Engineer: The target is a MoaD/ThiS family protein from Betaproteobacteria, possibly one domain of it. The site is a patch of beta strands and neighbouring loops, and the binder is a nanobody.

Target: MTINVRMILQPPLDSLANNSEYEQEIGNNCTVYGALRDICESYPRLREQLFQGEGLSPFIHIFLNGDLIPSERCKDKHLAEQDELCLLTAIRGG

Starting nanobody: QVQLVESGGGLVQAGGSLRLSCTASGRSISDYLVAWFRQAPGKEREFLATVFGSSGSTYYMDSVKGRFTISRDKGKNTVYLQMDSLKPEDTAVYYCTAAEPSKNEWEYWGQGTQVTVSS

Backbone model:
């Protein structure tokens, strides 16, 4: 089973993916952390922006339906159909 | 430690505009994710918009998108909320808050500024 989550990617993340706003199909009962890993399978160039090794980058800010999600809560927060996930980064390209 | 002070609140007629300011001291707003929340009587605190101090990236809730604009002036160490087309339901205490990038938690809060929109 899958659900659809609305992704909002602020620059420069939007240039590394399909566009700045789109629906992402993910597995049922997926966590925020799991969704971010799934997105990187679809858009491998996002990985260097979203992760440092196995952990989330300290430069990524994640909003779930307007709620800022602490990094340690990303593995505990589950996504539901039509949730909105917004990603902001402090890192500028080069 | 960053300290935040809101200003610019007041009484305004529906359809009017106000500009709220959030001035920081102790640290630069460039080090923080800065946001505006509001709380109407008897309601829970509501996130409205955020700006990342260094990059200027923004995010807005649909309820205020198109009417409210968050911005910053690094030279004045200040974040603004420009509120246009105000409605009576925008009546609330407005709070500025900041999160350290490494924590992703709204840790620092101002005391709030009252906005009252009359019909």
């Amino acid at each position: 089973m899958t659900i659809n989550v609305r992704m909002i990617l602020q620059p420069p993340l939007d240039s590394l993916a399909n566009n700045s706003e789109y629906e992402q199909e993910i597995g049922n009962n997926c966590t925020v952390y799991g969704a971010l890993r799934d997105i990187c399978e679809s858009y491998p160039r996002l990985r260097e922006q979203l992760f440092q090794g196995e952990g989330l980058s300290p430069f990524i800010h994640i909003f779930l339906n307007g709620d800022l999600i602490p990094s340690e809560r990303c593995k505990d927060k589950h996504l539901a159909e039509q949730d909105e996930l917004c990603l902001l980064t402090a890192i500028r390209g080069g | 430690q960053v300290q935040l002070v809101e200003s610019g609140g007041g009484l305004v007629q529906a359809g009017g505009s106000l500009r709220l300011s959030c001035t920081a001291s102790g640290r630069s707003i460039s080090d923080y994710l800065v946001a505006w929340f509001r709380q109407a009587p008897g309601k829970e605190r509501e996130f409205l918009a955020t700006v990342f101090g260094s990059s200027g990236s923004t995010y807005y809730m649909d309820s205020v998108k198109g009417r409210f604009t968050i911005s910053r002036d690094k030279g004045k160490n200040t974040v603004y909320l420009q509120m246009d087309s105000l409605k009576p339901e925008d009546t609330a205490v407005y709070y500025c808050t900041a999160a350290e990038p490494s924590k992703n938690e709204w840790e620092y809060w101002g005391q709030g500024t009252q906005v009252t929109v009359s019909s």

Analyst: Both the complexes and the binding outcomes are computed, not measured. Numbering runs sequentially along each chain, without an antibody scheme. Each design is compared with the template, the best nanobody so far.

Engineer: In the binder's CDR2, Tyr59 lies against target Phe63, Glu84 and Cys86 and hydrogen-bonds to Glu84. What does Y59Q do?

Analyst: It comes out far behind in the prediction, with no reliable pose. Glutamine can hydrogen-bond, but probably cannot replace the ring's packing.

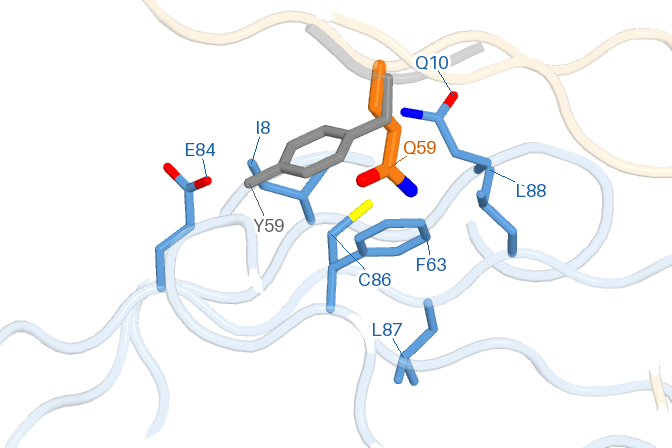
Y59Q laid onto the earlier pose, with the old side chain gray, the new one orange, and target residues including Phe63, Glu84 and Cys86 blue. Only one of the repeated predictions is pictured each time, with dashes for its possible hydrogen bonds; a bond that most other predictions lack is treated as absent in the text.

Engineer: And Y59W, at those same contacts?

Analyst: It is predicted to bind far more weakly, again without a dependable placement. An aromatic ring alone seems insufficient.

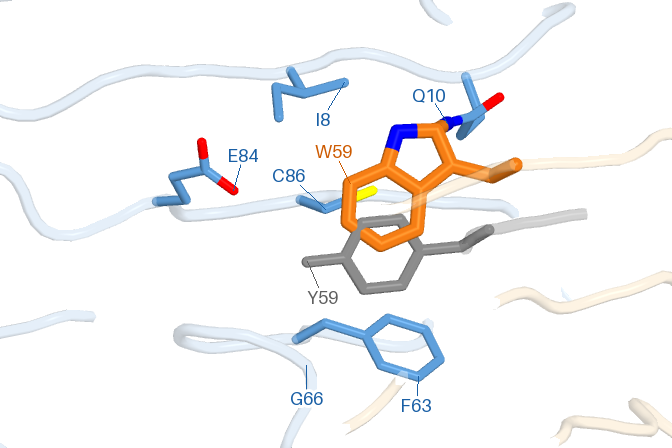
Y59W near target Phe63, Glu84 and Cys86.

Engineer: F52Y/S57I changes two CDR2 residues. Phe52 rests on target His61 and Ala90, while Ser57 grazes target Pro11 and Leu88.

Analyst: The pair comes out ahead in the prediction and becomes the template. Tyr52 keeps the old contacts, adds target Leu88 and Thr89, and hydrogen-bonds to His61 and the Ala90 backbone. Ile57 sits against target Gln10 and Pro11, and CDR3 contacts rearrange. Both the hydroxyl and the added nonpolar surface may help, but this design cannot separate them.

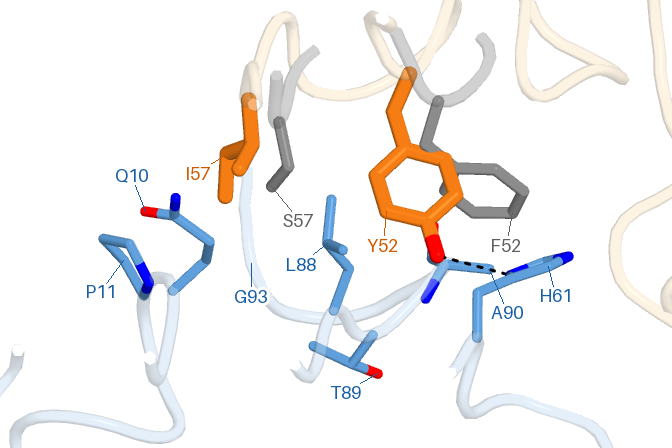
F52Y/S57I with target Gln10, Pro11, His61 and Ala90.

Engineer: Trp106 in CDR3 covers target Phe63 and Leu68. How does W106M fare?

Analyst: Far behind in the prediction, with no trustworthy pose. Flexible methionine is hydrophobic, but likely cannot cover this patch as a broad ring does.

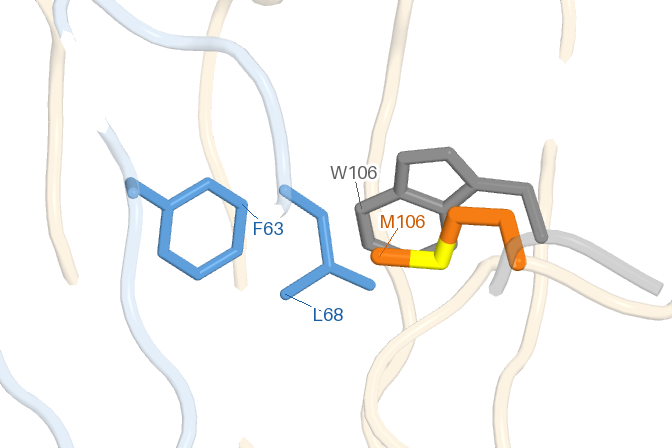
W106M beside target Phe63 and Leu68.

Engineer: What about L33F in CDR1, where leucine touches target His61 and Phe63?

Analyst: Predicted binding is much weaker. Phe33 also reaches target Leu88 and Ala90, but binder Tyr52 loses its hold on target His61, and binder Phe47 leaves target Phe63. The larger ring probably crowds its neighbours.

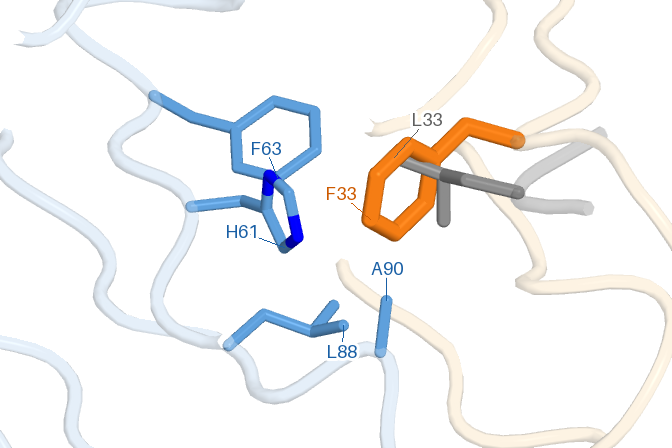
L33F among target His61, Phe63, Leu88 and Ala90.

Engineer: Take Y59V/K103S. Tyr59 now touches target Leu88 as well as its earlier partners, and Lys103 in CDR3 brushes target His61.

Analyst: This design falls far behind in the prediction and has no convincing placement. The earlier substitutions make Tyr59's loss the suspect, though the pair alone cannot establish that.

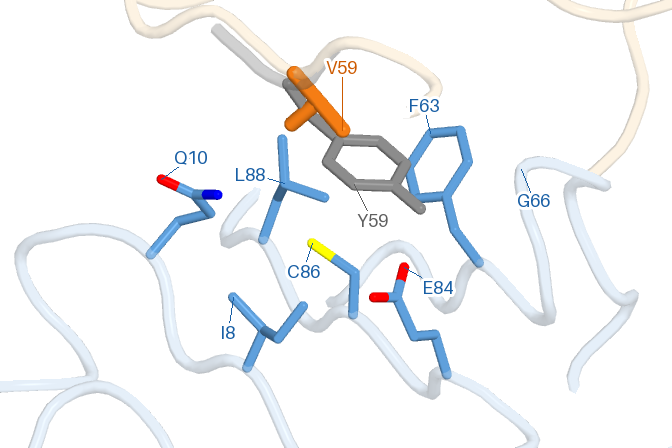
Y59V near target Phe63, Glu84, Cys86 and Leu88.

Engineer: I57A shortens the side chain lying on target Gln10 and Pro11. What follows?

Analyst: It is predicted to bind more weakly. Ala57 touches target Leu88 instead, which suggests that isoleucine's reach to the loop contributes to the earlier paired gain.

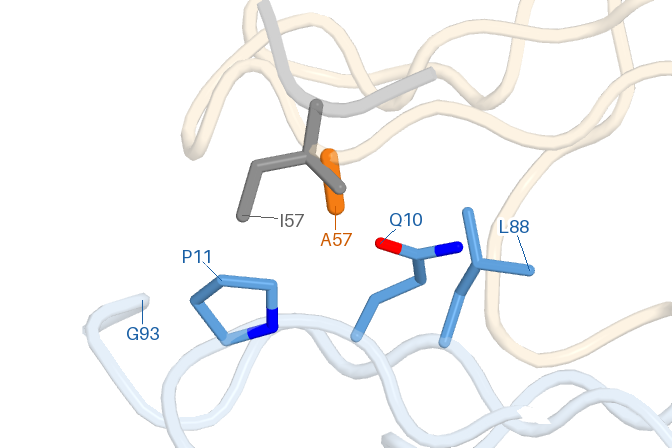
I57A with target Gln10, Pro11 and Leu88.

Engineer: Thr58 in CDR2 hydrogen-bonds through its backbone to target Gln10. What of T58Y?

Analyst: It comes out behind in the prediction. The backbone bond persists, so the contacts do not explain the drop.

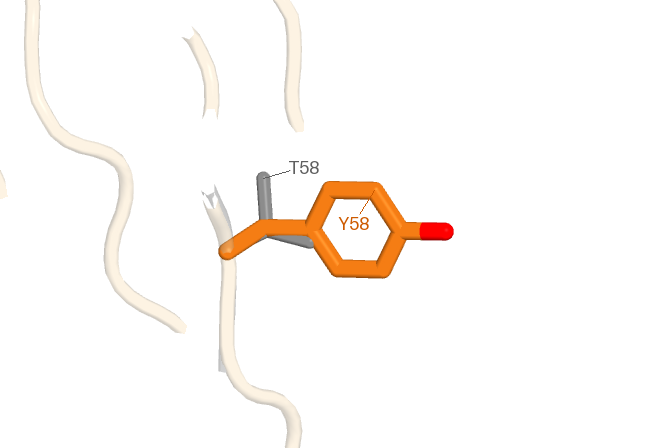
T58Y, with no target residue close enough to draw.

Engineer: In CDR3, Pro101 has a backbone hydrogen bond to target His61. And P101A?

Analyst: It is predicted to bind more tightly and is carried forward. Ala101 only skims target Pro58, Phe59, His61 and Ala90, while binder Tyr52 gains a hydrogen bond to the target's Thr89 backbone. Removing proline's constraint may let the interface settle.

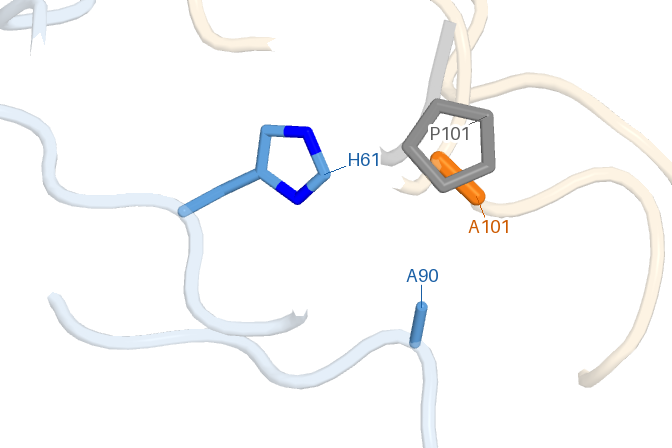
P101A beside target His61 and Ala90.

Engineer: Ser55 in CDR2 has no lasting target contact. Does S55T matter?

Analyst: It comes out about level in the prediction, so the template stays. Thr55 meets target Arg92, apparently a peripheral contact worth little.

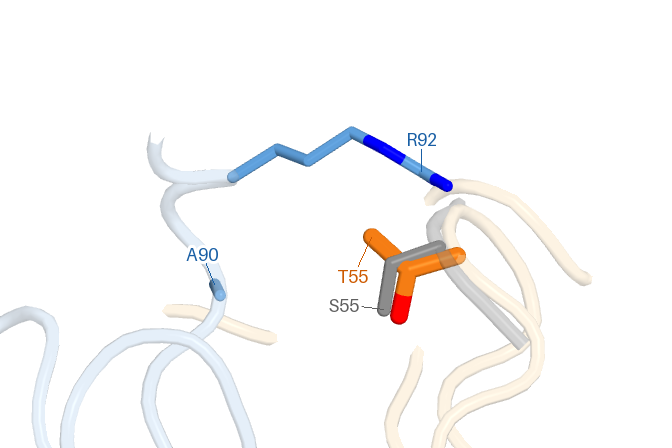
S55T near target Ala90 and Arg92.

Engineer: Tyr32 in CDR1 also lacks a steady partner. What about Y32L?

Analyst: Predicted binding is essentially unchanged, and the substitution is not kept. Leucine finds no steady partner either, consistent with a position outside the interface.

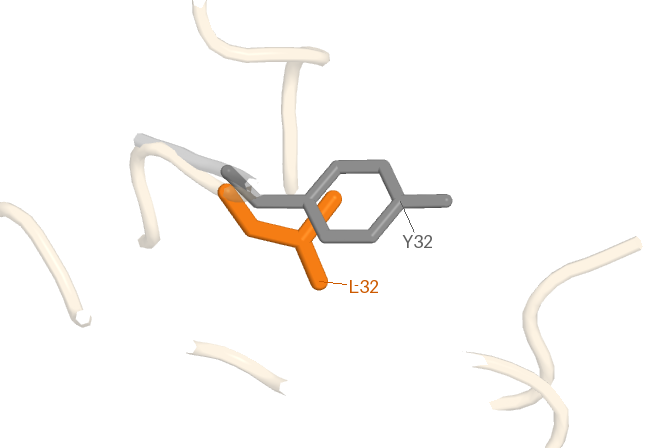
Y32L, with no target residue within drawing range.

Engineer: W106S puts serine where tryptophan meets target Phe63 and Leu68.

Analyst: It is predicted to bind far more weakly, and its placement is uncertain. As with methionine, losing the large hydrophobic face is the likely cause.

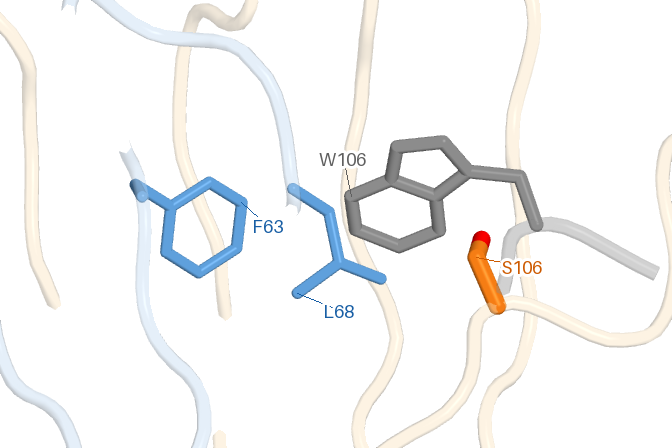
W106S beside target Phe63 and Leu68.

Engineer: How does Y59W do on the current template, where Tyr59 still contacts target Phe63, Glu84 and Cys86?

Analyst: It lands far behind in the prediction. This time there is a pose: Trp59 touches target Gln10, Phe63, Gly66 and Cys86, but lacks the Glu84 hydrogen bond. Binder Thr50 comes off target Phe63, and binder Ile57 off target Gln10 and Pro11. The missing hydroxyl and extra bulk probably both cost.

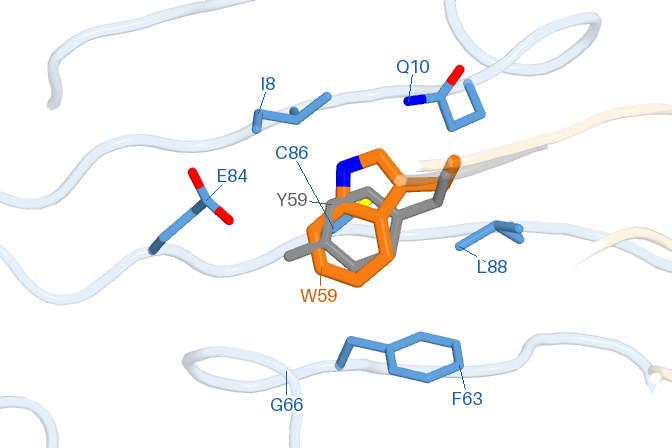
Y59W among target Gln10, Phe63, Gly66, Glu84 and Cys86.

Engineer: And I57A on this template, with Ile57 still against target Gln10 and Pro11?

Analyst: Here it is predicted to bind much more weakly. Ala57 hardly reaches target Pro11 and Leu88, and binder Tyr52 loses its bond to the target's Thr89 backbone. Isoleucine may also help position the rest of CDR2.

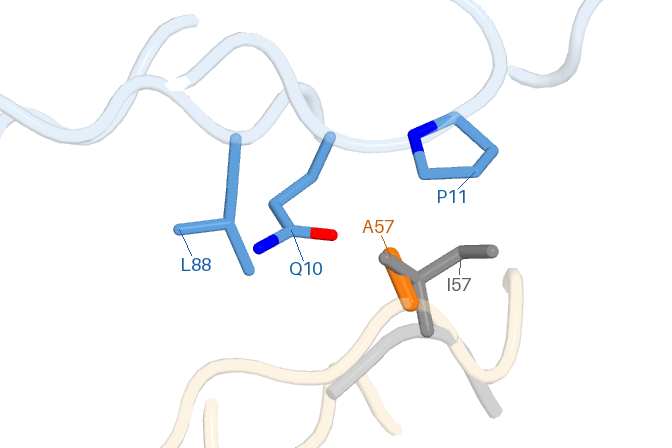
I57A near target Gln10, Pro11 and Leu88.

Engineer: What does K103S do alone? The Lys103 backbone now hydrogen-bonds to target His61.

Analyst: It roughly ties in the prediction, and lysine stays. Serine makes the same backbone bond, so the side chain seems unimportant. That points to Y59V as the cost in the earlier pair, although the template differs.

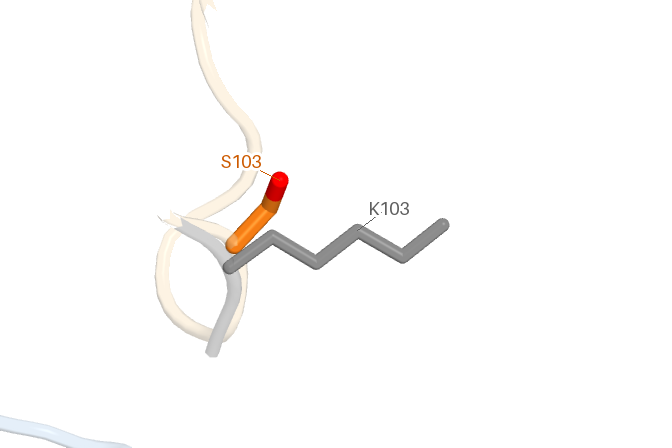
K103S, with no target residue near enough to show.

Engineer: Y59S puts a small hydroxyl side chain where tyrosine contacts target Phe63 and Cys86 and bonds to Glu84.

Analyst: The prediction puts it far behind, without a credible pose. A hydroxyl presumably needs the ring to carry it to target Glu84 and fill the space between.

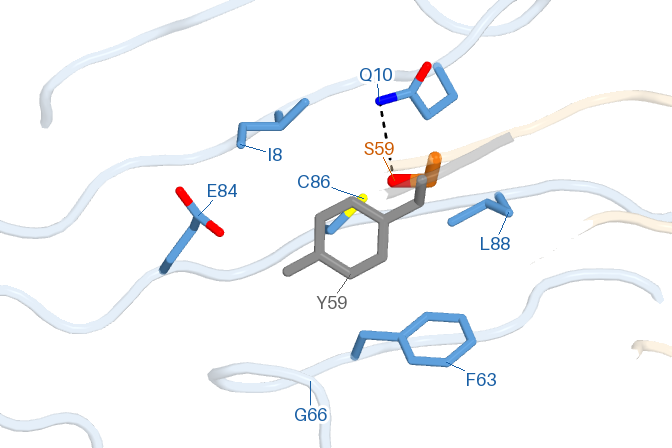
Y59S with target Phe63, Glu84 and Cys86.

Engineer: Ala101 lightly touches target Pro58, Phe59, His61 and Ala90. What about A101Y?

Analyst: It is predicted to bind more weakly. Tyr101 presses on target His61 and Ala90 and bonds to His61 through its backbone, but binder Ile57 loses target Gln10. Like proline, tyrosine may hinder a fit that alanine allows.

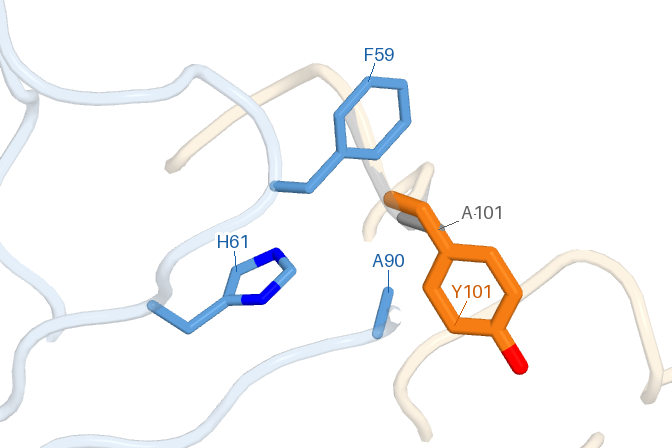
A101Y near target Phe59, His61 and Ala90.

Engineer: Ser102 in CDR3 leans on target Phe59. How does S102D fare?

Analyst: It comes out ahead in the prediction and becomes the template. Asp102 keeps that contact and forms no salt bridge. Binder Asn104 gains a hydrogen bond to the target's Ile60 backbone and contacts with His61 and Leu68, so the benefit may come through loop positioning.

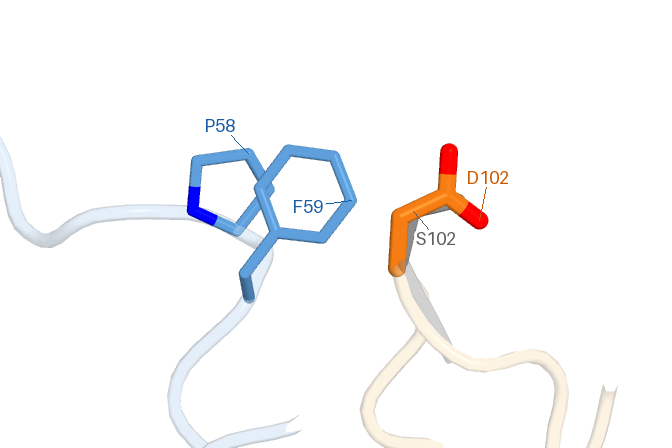
S102D beside target Pro58 and Phe59.

Engineer: Binder Asn104 now touches target His61, Leu68 and Pro70, and hydrogen-bonds to Ser71 and the Ile60 backbone. What does N104W do?

Analyst: It falls behind in the prediction. Trp104 keeps the Ile60 bond and contacts target Pro58, Pro70 and Ser71, but gives up His61, Leu68 and the Ser71 hydrogen bond. Binder Tyr52, Ile57 and Glu100 also lose contacts, suggesting that the bulk shifts the wider interface.

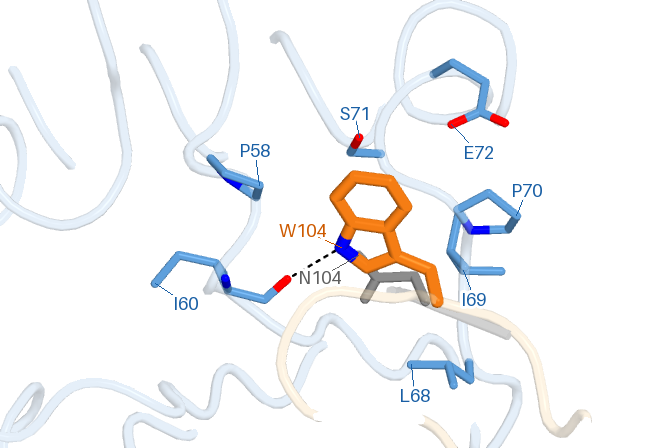
N104W among target Pro58, Ile60, Leu68, Pro70 and Ser71.

Engineer: Which design is best overall?

Analyst: F52Y/S57I/P101A/S102D, which is predicted to bind far more tightly than the start and has a confidently modelled interface.

Its sequence: QVQLVESGGGLVQAGGSLRLSCTASGRSISDYLVAWFRQAPGKEREFLATVYGSSGITYYMDSVKGRFTISRDKGKNTVYLQMDSLKPEDTAVYYCTAAEADKNEWEYWGQGTQVTVSS

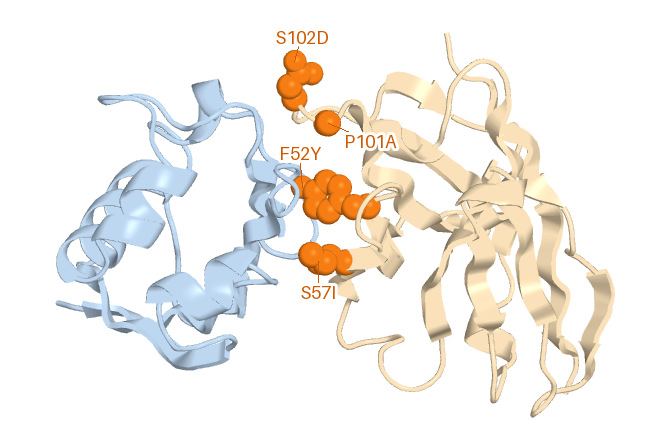
The final complex, with the target pale blue, the binder pale orange and the side chains that differ from the start as orange spheres.

Engineer: So what does this target want from a binder?

Analyst: The predictions favor hydrophobic cover over target Phe63, supplied by binder Leu33, Phe47, Thr50, Tyr59 and Trp106. Binder position 59 appears to need tyrosine's ring and hydroxyl together, and 106 a broad aromatic face that also covers target Leu68. In CDR2, they favor isoleucine at 57 against target Gln10 and Pro11, alongside a hydrogen-bonding tyrosine at 52, whose separate contribution is untested. In CDR3, they favor a small alanine at 101, aspartate at 102 and a compact, polar asparagine at 104.

They disfavor replacing binder Tyr59 or Trp106, shortening Ile57, or putting large aromatics at 33, 58, 101 or 104. The substitutions tried at 32, 55 and 103 make little difference. Added bulk can win local contacts and still weaken predicted binding, probably by costing other residues theirs.